# Reshaping a minibinder against a DUF2267 protein

The target is a DUF2267 domain-containing protein from Chloroflexota.

Target sequence: MGRVINTDSPAKERNQWRRTVAEALRHLMSKKELDDEAKDLAALVVIGLRGISDTIERTVEPWEKRNYYLKADRFRLEWEWSGGAAHRMEATIKADKWQELPAQLAELMPHFADIRITKLMRSPETWAGCYRVLMGK

Starting binder sequence: DAVEEAIEIFKRVEKLAEEQAKIILEKIKNNGGDGDDDDDDDEIEYIYDLFVRLFVLAYYWLKQYLRKNQ

Folding the sequences together gives this model.
Amino acid sequence: MGRVINTDSPAKERNQWRRTVAEALRHLMSKKELDDEAKDLAALVVIGLRGISDTIERTVEPWEKRNYYLKADRFRLEWEWSGGAAHRMEATIKADKWQELPAQLAELMPHFADIRITKLMRSPETWAGCYRVLMGK
Amino acid sequence: DAVEEAIEIFKRVEKLAEEQAKIILEKIKNNGGDGDDDDDDDEIEYIYDLFVRLFVLAYYWLKQYLRKNQ
Repeated sequence: MGRVINTDSPAKERNQWRRTVAEALRHLMSKKELDDEAKDLAALVVIGLRGISDTIERTVEPWEKRNYYLKADRFRLEWEWSGGAAHRMEATIKADKWQELPAQLAELMPHFADIRITKLMRSPETWAGCYRVLMGK
Repeated sequence: DAVEEAIEIFKRVEKLAEEQAKIILEKIKNNGGDGDDDDDDDEIEYIYDLFVRLFVLAYYWLKQYLRKNQ
């Protein structure tokens, strides 16, 4: 297939998603109003968490080819939170239960403690329309 | 009623924020502690700022929720 992207390294892709989510969380934490931008940012968090989760099998596949099954399973357990959080947060958003989101945000923050956002590198184009995409519109 | 639901949600956010802040601070001490006190203070202030922002967000979003359900 003709698409060429710089994703041969699942670790690099995962780190890209981790930074995107961390920045989206930083922006979202500054939102006093549940407006269209806040919803787009929350949706980007879900999309990014799925992006993180989708890299896990690509990471462990080479290890399992070499019979390193314990290493692979430990890695899956280490990152399992990303898929679970994405699923739960998406369900909350789709049920329009925004009042429950702050607790989910609190649970996410330890997973991004190693990423300190001192300058926002993402622009509004990054999250624009993400809520519509998440809701299937 | 919506008021009782909002109070319960806010208390849950408060409890979770406290627990998660402890986890984050432990991670910073274990991973970032190279003996530079100024960097540790800056990291602690950064984390407190994030949780203050989380409380502000929770307050305003719950306030909006209560208005919609009154």

All structures and outcomes here are computed rather than measured, and real binding may differ.

## Helix 2 and its polar partners

The first mutant takes binder Tyr46 to Trp, and it scores below the starting design, our initial baseline. From helix 2, the tyrosine lies against target Arg116 and Ile117 and hydrogen bonds to the Ile117 backbone. Tryptophan keeps Ile117 and reaches target Arg26, but gives up Arg116 and the hydrogen bond, suggesting that a larger ring cannot replace a well-placed hydroxyl.

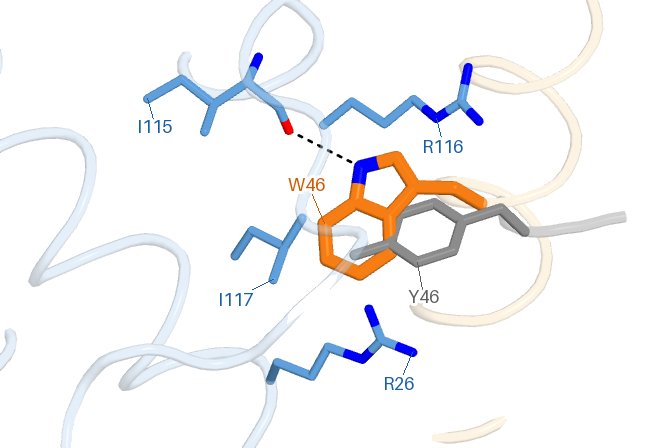
Tyr46 to Trp, with the old side chain in gray, the new one in orange, and target Arg26, Ile115, Arg116 and Ile117 in blue. The close-ups each come from a single predicted structure, whose polar contacts are dashed; the description keeps to bonds found in a majority of the models.

Changing Ala58 to Lys and Leu62 to Ala is expected to hurt badly. These helix 2 residues normally rest on target Pro102 and Gln99, respectively, and the mutant cannot be placed reliably on the target. Crowding by lysine or loss of leucine's bulk could each be responsible.

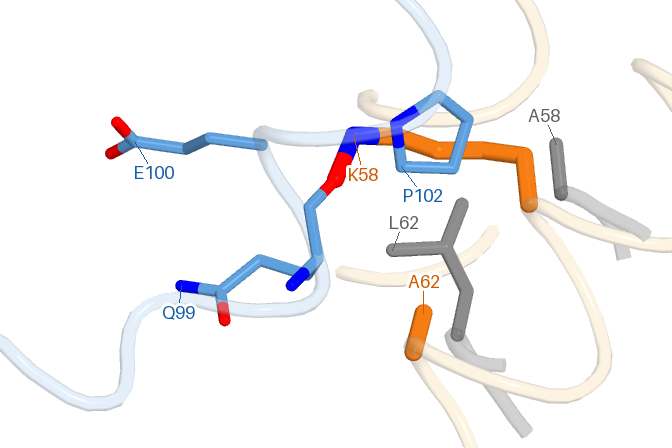
Ala58 to Lys and Leu62 to Ala, with target Gln99, Glu100 and Pro102.

Asp49 to Asn comes out behind in the prediction. The aspartate forms a salt bridge with target Arg26, whereas the neutral amide finds no lasting partner, and binder Tyr46, Leu50 and Val56 lose some packing. The negative charge may matter because the binder's own Arg53 also lies close to that target arginine.

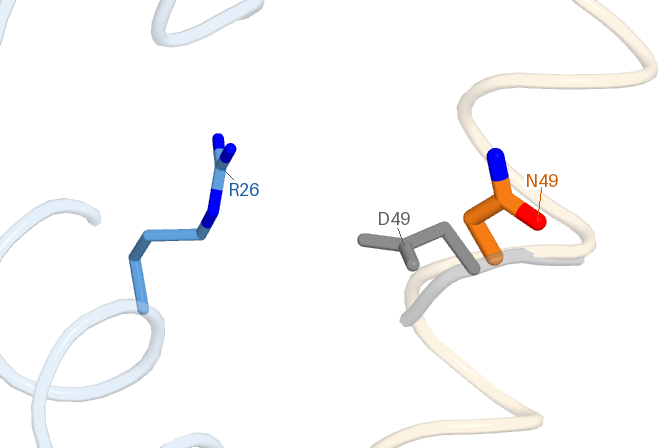
Asp49 to Asn, with target Arg26.

## Around target Gln99 and Ala103

On helix 1, Ile9 to Gln is favored by the calculation. Isoleucine touches only target Gln99, while glutamine reaches Glu100 too, and an amide plausibly suits these polar neighbors better. Binder Glu5, Arg12 and Leu16 gain contacts with target Gln99, Ala103 and Ala106, respectively, although binder Gln20 and Leu54 lose some. This mutant becomes the baseline.

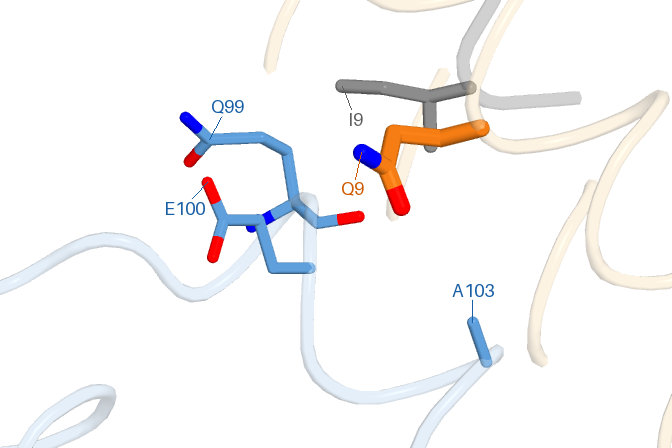
Ile9 to Gln, with target Gln99, Glu100 and Ala103.

A turn along, Arg12 to Lys is predicted to be harmless but no better, so arginine stays. Both long, positive side chains lie against target Ala103, which apparently has no particular need for the guanidinium group.

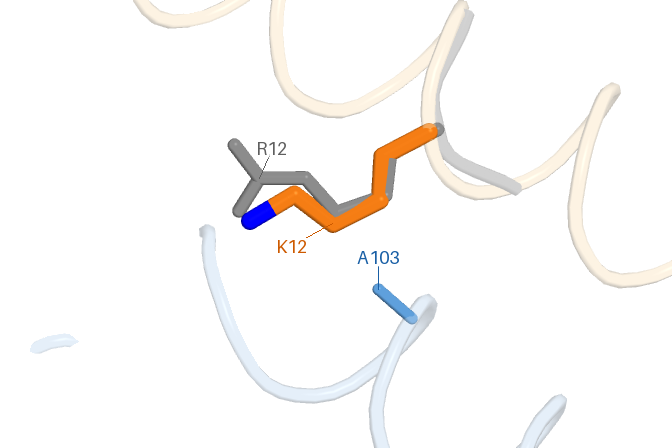
Arg12 to Lys, with target Ala103.

Leu62 to Lys, on helix 2, scores far below the baseline. Leucine sits against target Gln99, but lysine makes no stable contact. Binder Leu54 and Trp61 gain packing, while Glu5 and Arg12 on helix 1 lose theirs. The leucine may therefore help seat both helices, a job poorly suited to a charged side chain.

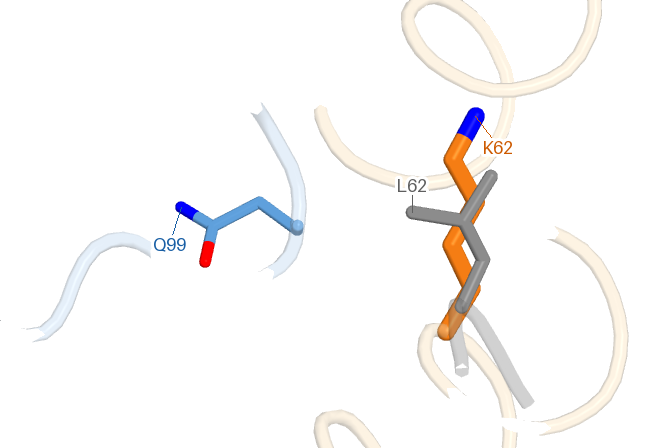
Leu62 to Lys, with target Gln99.

## The hydrophobic center and its margins

With Phe51 to Leu, the prediction is essentially unchanged and the baseline stands. Either side chain meets target Met109 from helix 2, so an aromatic ring seems unnecessary here. Neighboring binder Leu50 loses touch with target Arg26 at no evident cost.

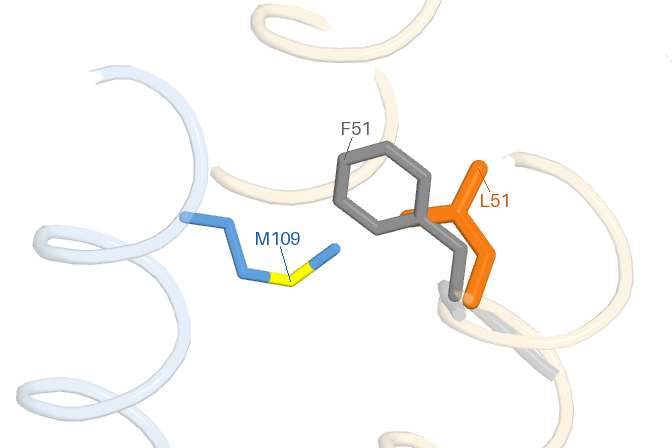
Phe51 to Leu, with target Met109.

The next mutant combines Asp49 to Tyr with Gln64 to Trp and is predicted to be harmful. Tyrosine forfeits the salt bridge to target Arg26. Near the end of helix 2, tryptophan still touches target Leu34 and adds Trp98, but lacks glutamine's hydrogen bond to the Leu34 backbone. Binder Arg53 also loses its bond to target Ser30. The added aromatic surface seems not to repay these polar losses, though neither substitution can be blamed alone.

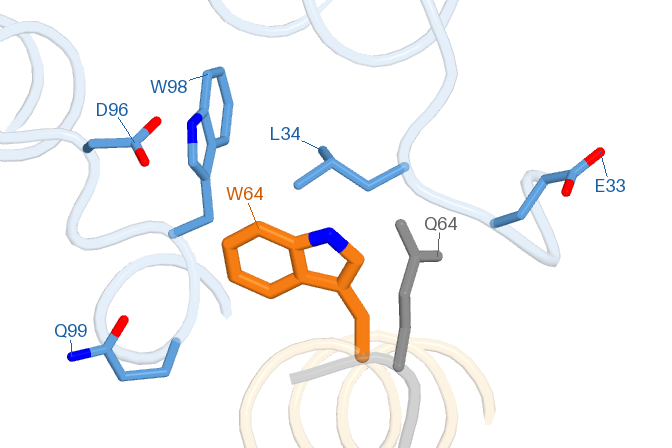
Gln64 to Trp, with target Glu33, Leu34, Asp96, Trp98 and Gln99.

Leu57 to Met scores level with the baseline and is not kept. In the middle of helix 2, both residues fit the patch formed by target Leu28, Met29, Pro102 and Leu105. This nonpolar site appears content with a flexible hydrophobic chain of similar size.

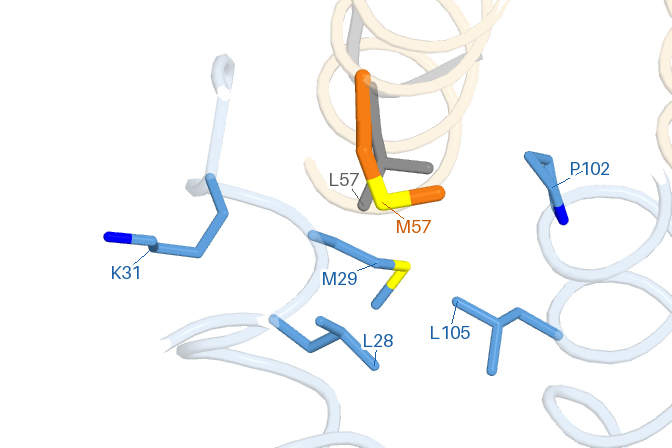
Leu57 to Met, with target Leu28, Met29, Pro102 and Leu105.

The calculation disfavors Val13 to Trp, on helix 1. Tryptophan touches the same target residues as valine, Pro102 and Ala103, but binder Leu16 loses target Ala106 and binder Trp61 loses Pro102. Although binder Leu54 gains target Leu105, the large ring probably disturbs more packing than it supplies.

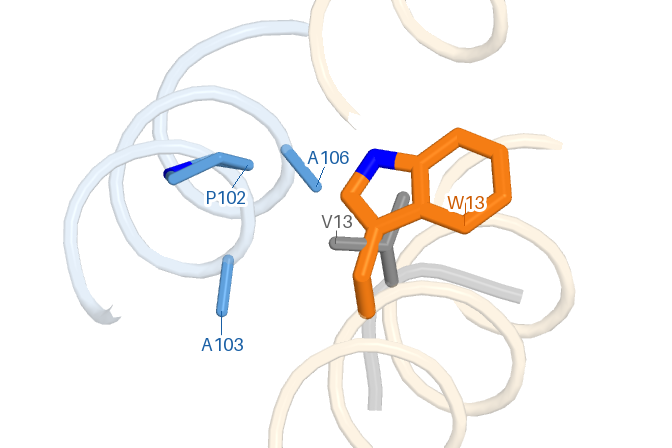
Val13 to Trp, with target Pro102, Ala103 and Ala106.

Glu5 to Thr together with Ala58 to Arg comes out far behind, with no dependable arrangement of the complex. Glu5, early in helix 1, normally touches target Gln99 near the like-charged Glu100, and Ala58 sits on target Pro102. Both mutants with a long, positive residue at 58 fare very poorly, hinting at limited room there, but each carries a second substitution.

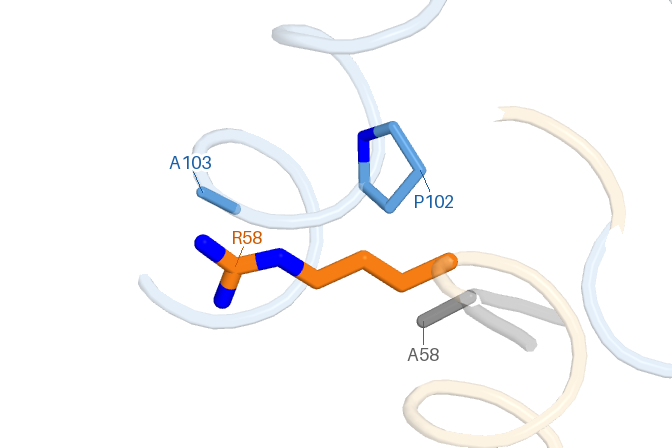
Ala58 to Arg, with target Pro102 and Ala103.

## Helix 2 across target Met29, Met109 and Gln99

Pairing Arg53 to Val with Leu62 to Lys is strongly disfavored. In the baseline, Arg53 lies along target Arg26 and Met29 and hydrogen bonds to Ser30, while Leu62 covers target Gln99. The mutant has no trustworthy docked structure. Since Lys62 is very damaging alone, this says little about valine at 53.

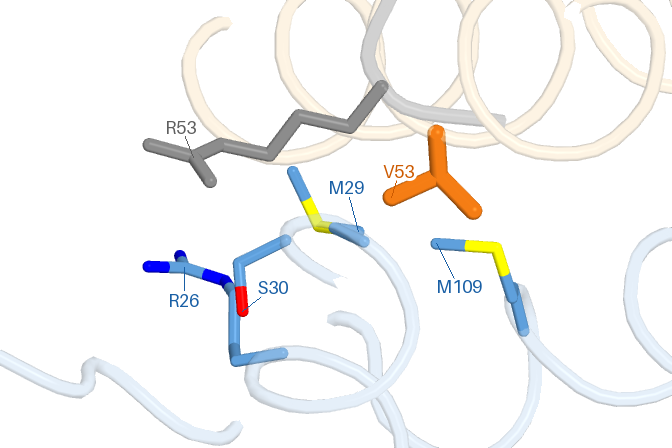
Arg53 to Val, with target Arg26, Met29, Ser30 and Met109.

Arg53 to Ala comes out about even, leaving the baseline in place. Alanine still touches target Met29, but the hydrogen bond to Ser30 disappears, as does the salt bridge from binder Asp49 to target Arg26. Relief of the repulsion between the two arginines may offset those losses.

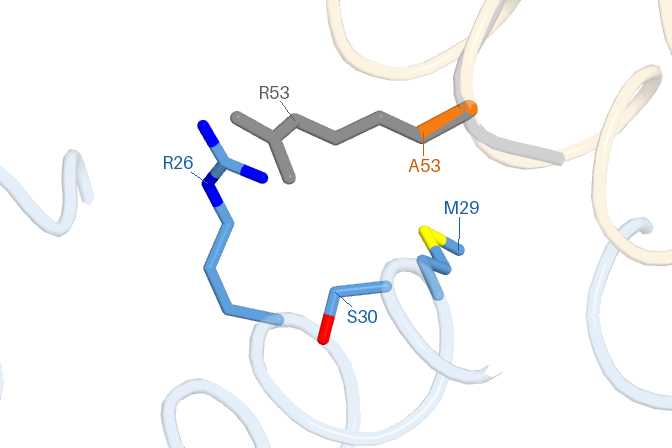
Arg53 to Ala, with target Arg26, Met29 and Ser30.

Together, Phe51 to Met and Leu62 to Val are expected to hurt severely. Methionine fails to hold the contact with target Met109, valine only grazes target Gln99, and binder Leu57 comes away from target Leu28 and Met29. A shorter side chain at the sensitive position 62 is a plausible cause, although Met51 may contribute.

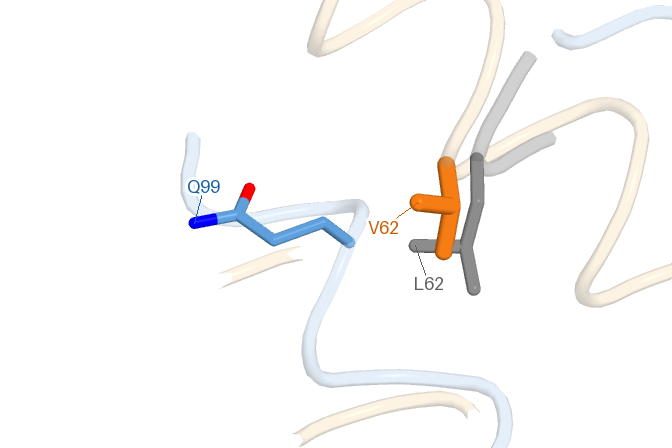
Leu62 to Val, with target Gln99.

Taking Arg53 to Phe puts the design far behind in the prediction. The ring gives up target Arg26 and Ser30 and lies among Leu28, Met29 and Met109. Binder Tyr46 loses both target Arg116 and its backbone hydrogen bond, and binder Arg12 loses target Ala103. As alanine is tolerated, the likely problem is the ring intruding into the hydrophobic center and shifting the binder.

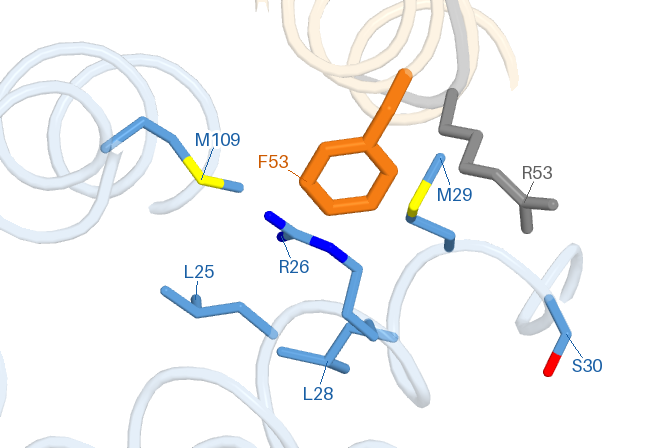
Arg53 to Phe, with target Arg26, Leu28, Met29, Ser30 and Met109.

## The edges at target Glu107 and Lys32

On helix 1, Leu16 to Ile with Gln20 to Arg scores above the baseline. Isoleucine keeps leucine's contacts with target Ala103, Ala106 and Glu107. Arginine retains target Pro110 and adds Glu107, while binder Ile47 gains target Ala113. A positive charge beside the glutamate is an appealing explanation, but no salt bridge is modelled and neither substitution is tested alone. Both are carried forward.

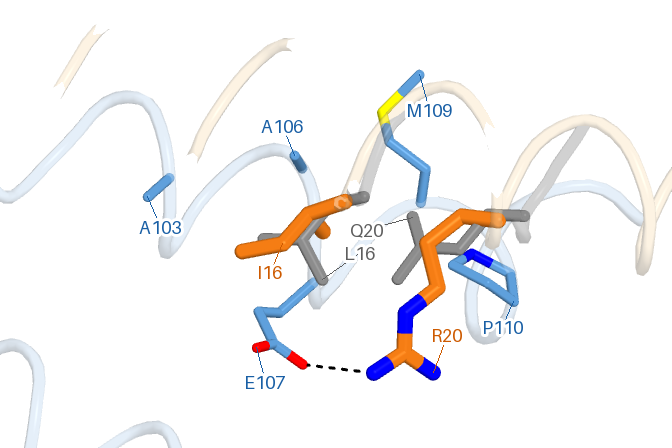
Leu16 to Ile and Gln20 to Arg, with target Ala103, Ala106, Glu107 and Pro110.

Tyr60 to Ala, on helix 2, is expected neither to help nor to hurt, and tyrosine stays. Alanine preserves the contact with target Lys32, so the ring seems to add little.

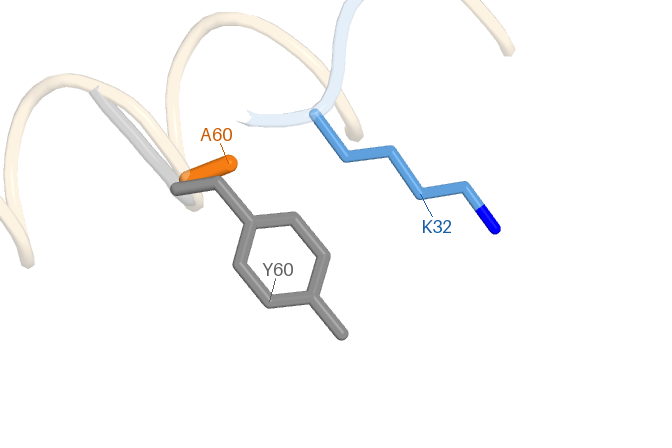
Tyr60 to Ala, with target Lys32.

Combining Arg53 to Gln with Tyr60 to Ala scores about the same as the baseline and is not adopted. Ala60 again meets target Lys32, while glutamine merely brushes target Arg26 and Met29 and lacks the bond to Ser30. Binder Asp49 loses its salt bridge, and Ile47 its contact with target Ala113. As with alanine at 53, reduced repulsion may compensate.

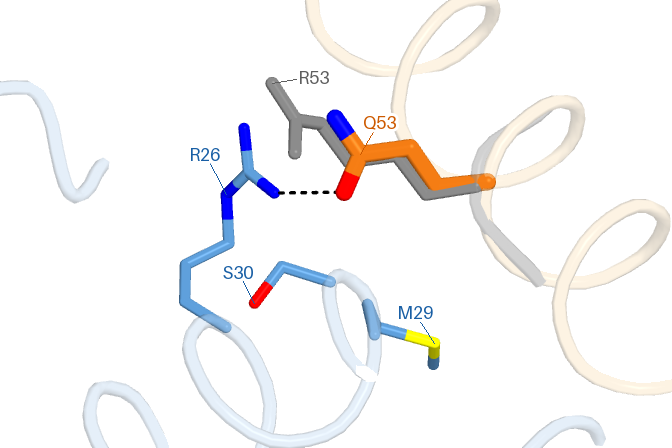
Arg53 to Gln, with target Arg26, Met29 and Ser30.

## The whole interface

The best design carries Ile9 to Gln, Leu16 to Ile and Gln20 to Arg. It scores far above the start, and its interface is predicted with confidence.

Final binder sequence: DAVEEAIEQFKRVEKIAEERAKIILEKIKNNGGDGDDDDDDDEIEYIYDLFVRLFVLAYYWLKQYLRKNQ

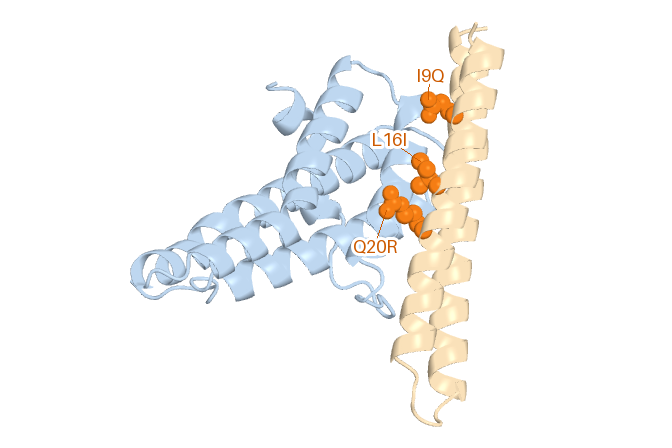
The final complex, with the target in pale blue, the binder in pale orange and side chains that differ from the start as orange spheres.

The predictions favor a closely fitted hydrophobic center with polar edges. On binder helix 2, Leu50, Phe51, Leu54, Leu57 and Trp61 cover the target surface around Leu28, Met29, Pro102 and Met109. Leucine serves equally at 51 and methionine at 57, but Leu62 is best left against target Gln99, and position 58 probably needs to stay small. On helix 1, the preference is for glutamine at 9 beside target Gln99 and Glu100, a compact valine at 13, and Ile16 together with Arg20 near target Glu107.

At the edges, the calculation favors keeping binder Tyr46 with its backbone hydrogen bond, and an acidic Asp49 opposite target Arg26, at least while binder Arg53 is present. Positions 53 and 60 tolerate alanine, and 12 accepts lysine. The substitutions to avoid, by these predictions, are tryptophan at 13 or 46, phenylalanine at 53, lysine at 62 and, less certainly, shorter side chains at 62 or long, positive ones at 58.